# Side-chain replacements in a minibinder against a Nocardia recombinase

The target was a resolvase/invertase-type recombinase catalytic domain-containing protein from Nocardia.

Target sequence: MRPVAVGYLHRGVSGVRQPWDEEQIRSLARRFGYNLAKIVTFGEGTDAPTRRLCTVVARMHAAAVITPSVLHFDTAEIPAELIRVAAVVTVDTQSTYARTG

Starting binder sequence: QESIELFLDLSEYPSVDSLKKDIEEGKKNAEESFGLELYGLSVSGEIEEEDGKPILIVEFTPVPLSEESKLKKSPEEKINEILEEAKKYIKKLQ

Modelled complex:
């Protein structure tokens, strides 16, 4: 059974590279053995983005969130709230940060 | 079959045209990342209100070209419908 992943990117961070970032999320999910359910994209005005992402993770029963880099998070760090409910996989380093909760 | 979702805070858009530009950009990005030669797109939209903030969620789902003719409405028609619904929330400054 392949675990479910949700892709995530911030549109302002991706900029003109957004199609590339989307493709890279998809490619890494495939290589790492995830079933990629969807890629969610937020803009600069998205309120409480970490909470919204956690809601998507719960709704999709995702084991992991795949993102182009930690720069897509507001603080440029993996949010504690998120890593408590899902692993985080970063495309730029091809790294998996294990779920803490 | 994965989709791409745009979360768009309607309170941040000064005009329907600026919203349309962002939705069309999202459509172009999705088409490029899925591969235009292999897929058409199904488009849907839903508006959720939380704490007085109207959030538009636009979803792009790839559809094999062999099945594209089964879509009831074109992506352009769906986007126009979404924009008409969103218009109520954007007119604060007009």
């Amino acid at each position: 059974m392949r675990p479910v992943a949700v892709g995530y990117l911030h549109r302002g961070v991706s900029g003109v590279r957004q199609p590339w970032d989307e493709e890279q999320i998809r490619s890494l999910a495939r290589r790492f053995g995830y079933n990629l359910a969807k890629i969610v994209t937020f803009g600069e005005g998205t309120d409480a983005p970490t909470r919204r992402l956690c809601t998507v993770v719960a709704r999709m029963h995702a084991a992991a969130v795949i993102t182009p880099s930690v720069l897509h998070f507001d603080t440029a760090e993996i949010p504690a709230e998120l890593i408590r409910v899902a692993a985080v996989v970063t495309v730029d380093t091809q790294s998996t940060y294990a779920r803490t909760g | 079959q994965e989709s791409i979702e745009l979360f768009l805070d309607l309170s941040e858009y000064p005009s329907v045209d600026s919203l349309k530009k962002d939705i069309e950009e999202g459509k172009k990005n999705a088409e490029e990342s899925f591969g235009l030669e292999l897929y058409g797109l199904s488009v849907s939209g839903e508006i959720e209100e939380e704490d007085g903030k109207p959030i538009l969620i636009v979803e792009f789902t790839p559809v094999p070209l062999s099945e594209e003719s089964k879509l009831k409405k074109s992506p352009e028609e769906k986007i126009n419908e979404i924009l008409e619904e969103a218009k109520k929330y954007i007119k604060k400054l007009q």

All structures and effects described here come from computational prediction, and none was measured.

1. The first step was Leu6→Ile, in the binder's first strand, where leucine grazed the target's Arg11 and Thr41. Judged against the starting design, which served as the reference, the replacement greatly diminished predicted binding and was dropped. Isoleucine grazed the same residues, while binder Glu5 lost contact with target Val40 and salt bridges appeared elsewhere. Branching next to the backbone may fit poorly here, though the contacts hardly explain so large a loss.

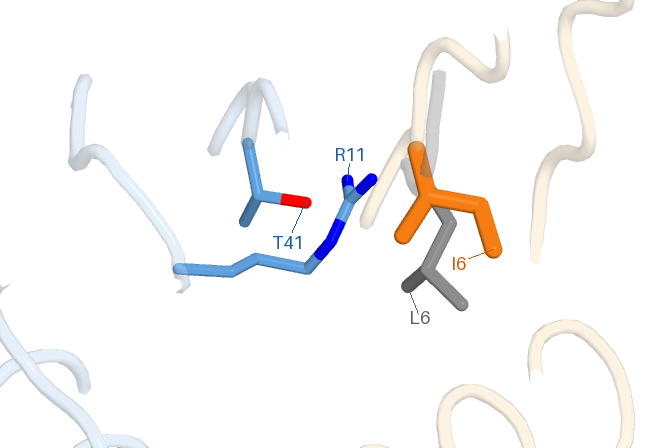
Leu6→Ile beside target Arg11 and Thr41, with the old side chain gray, the new one orange and target residues blue. In every panel, a dashed line is a polar contact in that particular model; some don't hold up in repeat predictions, and the text doesn't count them.

2. Glu32→Lys reversed a charge in the binder's first helix, where glutamate rested against target Pro19. In silico, the variant's affinity improved, and it became the reference. Lysine kept the same contact with Pro19, so any explanation is indirect: a positive charge may be more welcome near the target helix that carries Glu22 and Glu23.

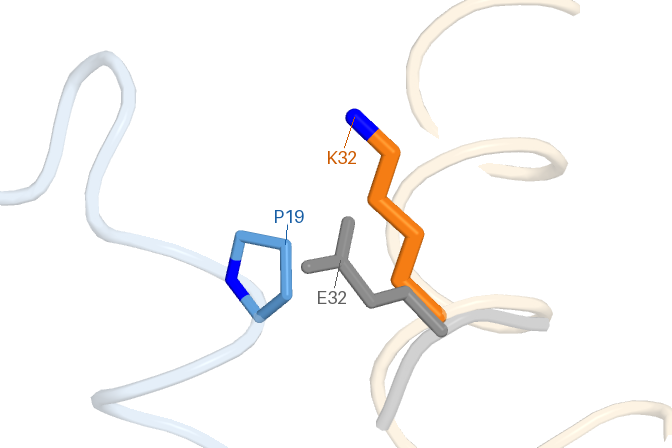
Glu32→Lys beside target Pro19.

3. Glu48→Leu, in the binder's second strand, replaced a residue that formed a salt bridge with target Arg59. The predicted effect on binding was neutral, and the reference stood. Leucine found no lasting partner, while binder Phe7 shifted from target Val40 toward Thr46 and Arg52. The bridge was apparently dispensable, or else offset by new contacts.

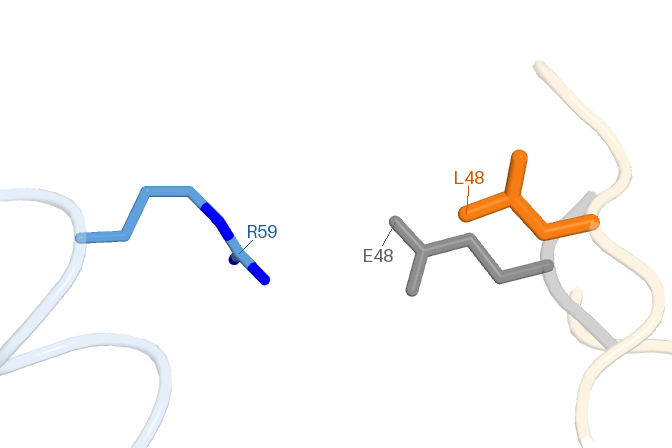
Glu48→Leu beside target Arg59.

4. Ile4→Gln put an amide in the binder's first strand, where isoleucine lay against target Glu22. With this replacement, binding was expected to be far poorer, and isoleucine stayed. The variant could not be placed reliably on the target, leaving no contacts to interpret. One possibility is that this site needs a nonpolar side chain.

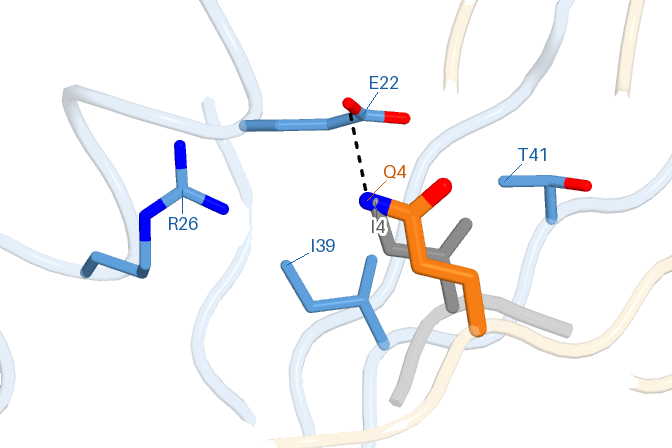
Ile4→Gln with target Glu22, Arg26, Ile39 and Thr41.

5. Ile4→Lys placed a positive charge at that same contact with target Glu22. Introducing it brought a large decline in modelled binding, and it was discarded. Lysine formed a salt bridge with Glu22 but also sat near the target's positive Arg26, against which binder Glu2 no longer packed. Repulsion and the loss of a compact hydrophobic group probably outweighed the new ion pair.

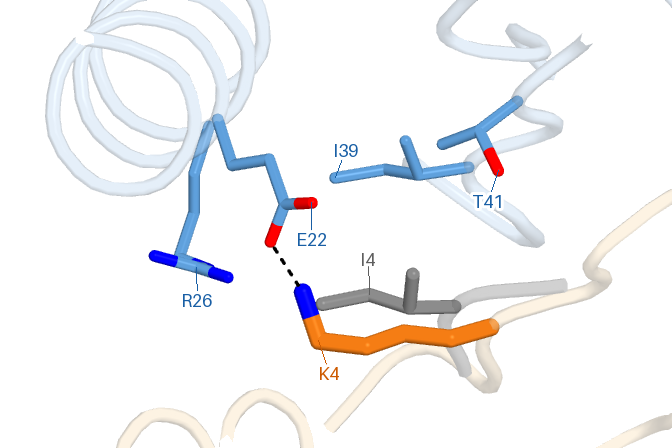
Ile4→Lys with target Glu22, Arg26, Ile39 and Thr41.

6. Ser3→Asp altered the loop leading into the binder's first strand, where serine made a main-chain hydrogen bond with target Ile39. Compared with the reference, it conferred much weaker predicted binding and was not kept. The hydrogen bond survived, and binder Glu59 even gained a salt bridge with target Lys38. The contacts do not account for this loss.

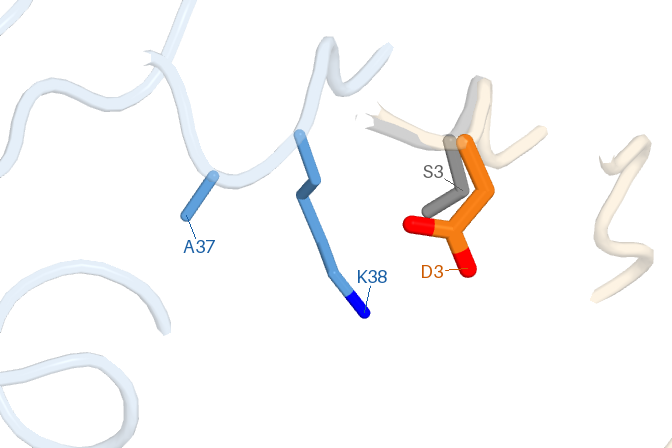
Ser3→Asp beside target Ala37 and Lys38.

7. Leu6→Met changed the first-strand leucine that lightly brushed target Arg11 and Thr41. Computed affinity rose over the reference, and methionine was carried forward with Lys32. The new side chain settled against Arg11. Being long and unbranched, it probably reaches the arginine in a way that neither leucine nor isoleucine could.

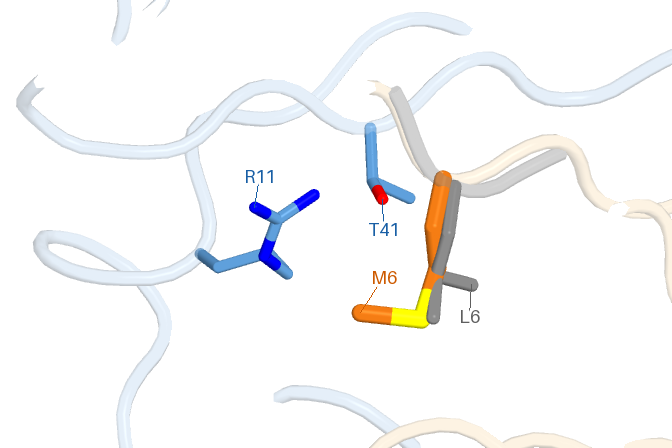
Leu6→Met beside target Arg11 and Thr41.

8. Ile55→Val shortened a side chain in the binder's third strand that leaned on target Arg52. The prediction was favorable, and this variant became the reference. Valine only skimmed Arg52, but binder Asp9 now formed a salt bridge with that arginine and a hydrogen bond with target Thr46, while binder Glu50 lost a bridge to target Arg51. The smaller residue may have given Arg52 room to pair with Asp9.

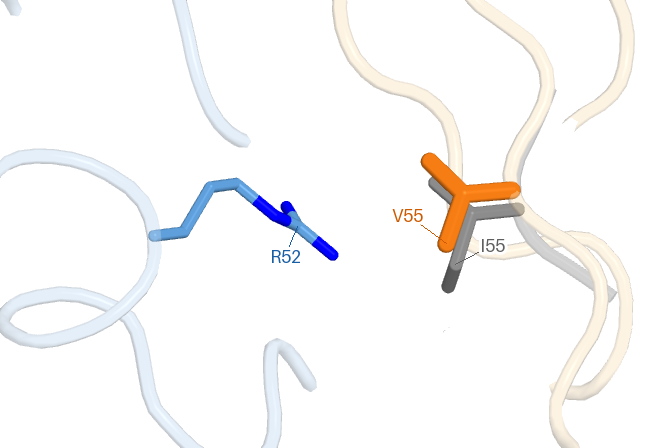
Ile55→Val beside target Arg52.

9. Ser33→Lys fell in the binder's first helix, where serine nestled against target Pro19 and Glu22 and hydrogen-bonded to Glu22 and Arg26. With lysine there, binding was predicted to be much poorer, so the reference stood. No trustworthy arrangement of the complex emerged. A positive charge beside Arg26 is a plausible cause, but there were no contacts to check this against.

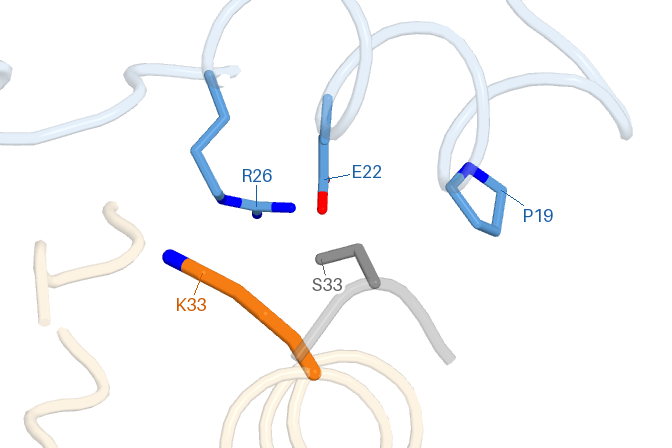
Ser33→Lys with target Pro19, Glu22 and Arg26.

10. Ile4→Lys came up again, now in a binder carrying Met6 and Val55, with isoleucine still against target Glu22. Its introduction gave a decline in predicted binding, and it was set aside. Lysine again paired with Glu22 while lying close to target Arg26, and binder Asp9 lost its bonds to target Thr46 and Arg52. Losses in both backgrounds suggest that the site itself disfavors lysine.

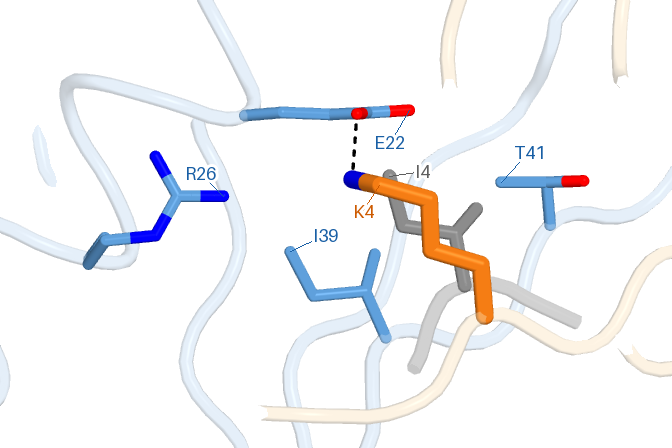
Ile4→Lys among target Glu22, Arg26, Ile39 and Thr41.

11. Glu50→Asp shortened an acid in the binder's second strand that lay along target Arg52 and formed a salt bridge with it. Judged against the reference, it conferred essentially no change in predicted binding, and glutamate stayed. Aspartate preserved both interactions, while binder Asp9 moved its hydrogen bond from target Thr46 to the backbone of Asp47. Either acid seems able to reach the arginine.

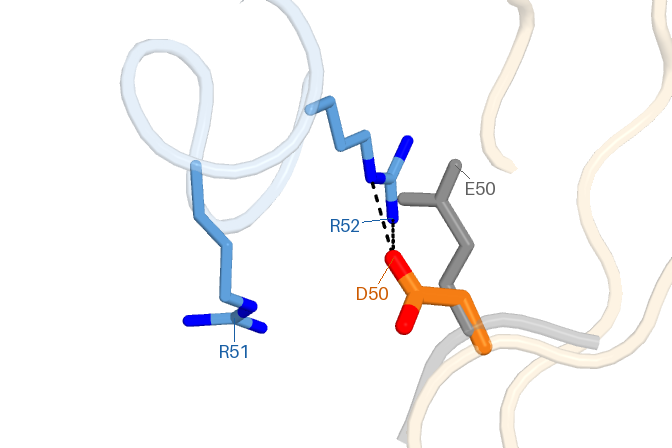
Glu50→Asp beside target Arg51 and Arg52.

12. Val55→Asp put an acid in the binder's third strand, where valine made only glancing contact with target Arg52. In silico, affinity declined relative to the reference, and valine was retained. Asp55 formed a salt bridge with Arg52, but binder Asp9 lost both its own bridge and its bond to target Thr46, and binder Ile4 came away from target Glu22. The new acid probably competed for an arginine that was already well paired.

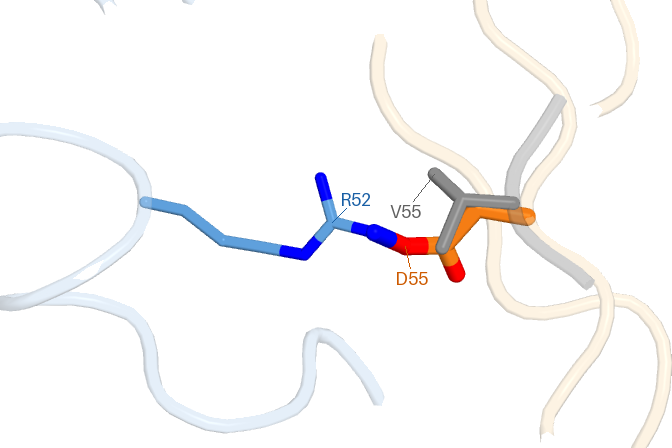
Val55→Asp beside target Arg52.

13. Lys72→Pro changed a binder loop residue with no persistent contact with the target. The computed result was no appreciable effect, and the replacement was not adopted. Proline made no lasting contact either, and the loop presumably accommodated its stiffer backbone.

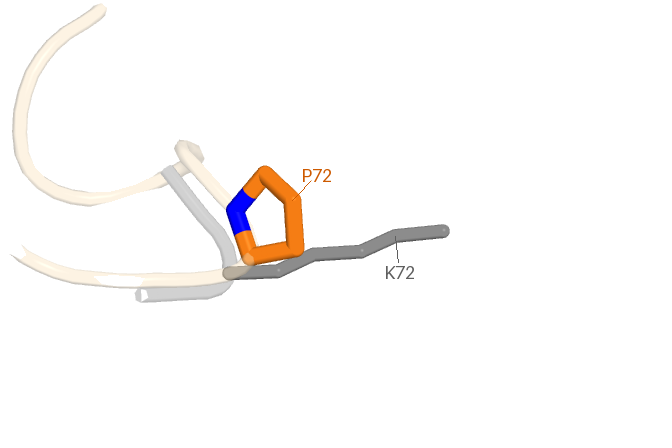
Lys72→Pro, with no target residue near enough to draw.

14. Asp17→Glu lengthened an acid in the binder's first helix, at a position away from the interface. With this replacement, binding was expected to be comparable, and the reference was unchanged. Glutamate also stayed clear of the target, which probably explains why it mattered so little.

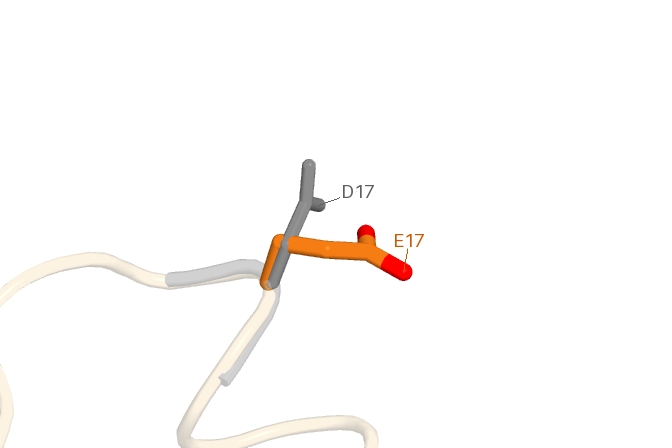
Asp17→Glu, with no target residue close enough to show.

15. Ser33→Phe put an aromatic ring in the binder's first helix, where serine touched target Pro19 and hydrogen-bonded to Glu22 and Arg26. Introducing it produced no real shift in modelled binding, and serine stayed. The ring lay against target Glu22, Arg26 and Ile39, and the backbone bond to Arg26 persisted, but binder Glu2 lost its packing with target Arg26, Leu36 and Lys38. Gains and losses seem to have cancelled, suggesting that lysine's trouble here was charge more than size.

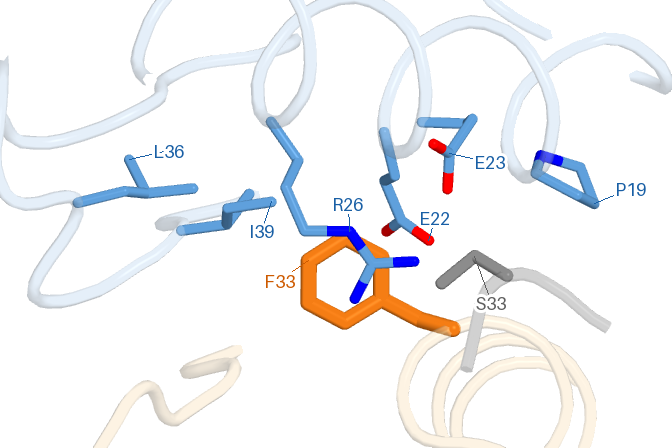
Ser33→Phe with target Pro19, Glu22, Glu23, Arg26, Leu36 and Ile39.

16. Phe7→Met removed a ring from the binder's first strand that contacted target Val40, Phe42 and Arg52, at a residue whose backbone bonded to Arg11 and Thr41. Set against the reference, it diminished predicted binding and was dropped. Methionine kept the backbone bonds and the contact with Phe42, but lost Val40 and Arg52. A flexible chain probably cannot cover this patch as a broad ring does.

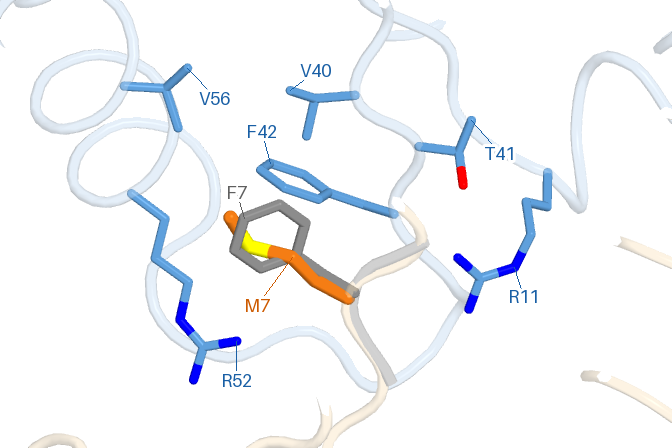
Phe7→Met with target Arg11, Val40, Thr41, Phe42, Arg52 and Val56.

17. Met6→Leu restored the binder's original residue where methionine rested against target Arg11. The variant's computed affinity fell below the reference, so methionine remained. Leucine once more only brushed Arg11 and Thr41, and binder Asp9 lost its hydrogen bond to target Thr46. This reversal supports the idea that methionine's reach toward Arg11 is useful.

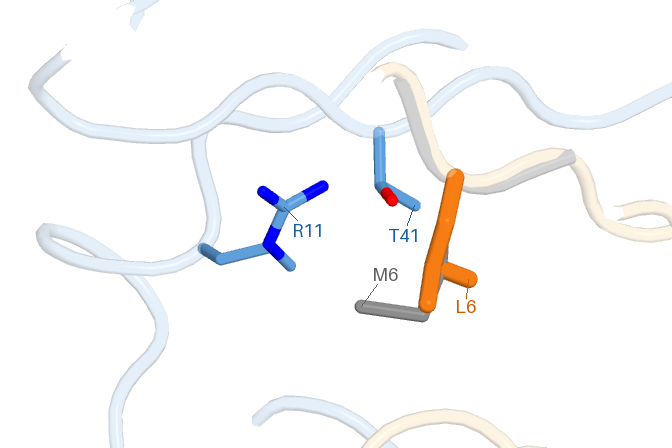
Met6→Leu beside target Arg11 and Thr41.

The best design was the reference established in step 8, carrying Leu6→Met, Glu32→Lys and Ile55→Val. It was predicted to bind far better than the starting design, and its interface was modelled with confidence.

Final binder sequence: QESIEMFLDLSEYPSVDSLKKDIEEGKKNAEKSFGLELYGLSVSGEIEEEDGKPVLIVEFTPVPLSEESKLKKSPEEKINEILEEAKKYIKKLQ

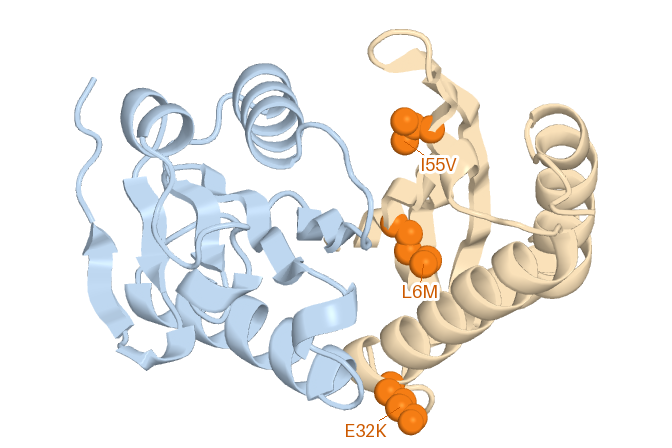
The whole final complex, with the target pale blue, the binder pale orange and the side chains that differ from the start as orange spheres.

Against this target, the predictions favor a binder that pairs its backbone with the target strand at Ile39 and Thr41, here through Ser3, Glu5 and Phe7. Along that binder segment, they prefer serine to aspartate at position 3, nonpolar isoleucine at 4, methionine at 6 to reach target Arg11, and an aromatic ring at 7 to cover target Val40, Phe42 and Arg52. Around Arg52, they favor binder Asp9 and either acid at 50, with a small nonpolar residue at 55. On the binder helix facing target Pro19, Glu22 and Arg26, they prefer lysine to glutamate at 32 and accept serine or phenylalanine at 33.

The predictions argue against glutamine or lysine at binder position 4, leucine or isoleucine at 6, loss of the ring at 7, lysine at 33 and an extra acid at 55. The replacements tried at 17, 48 and 72 made little difference. A new salt bridge was by itself a poor guide to predicted binding, and is best weighed against the neighboring charges and the contacts it displaces.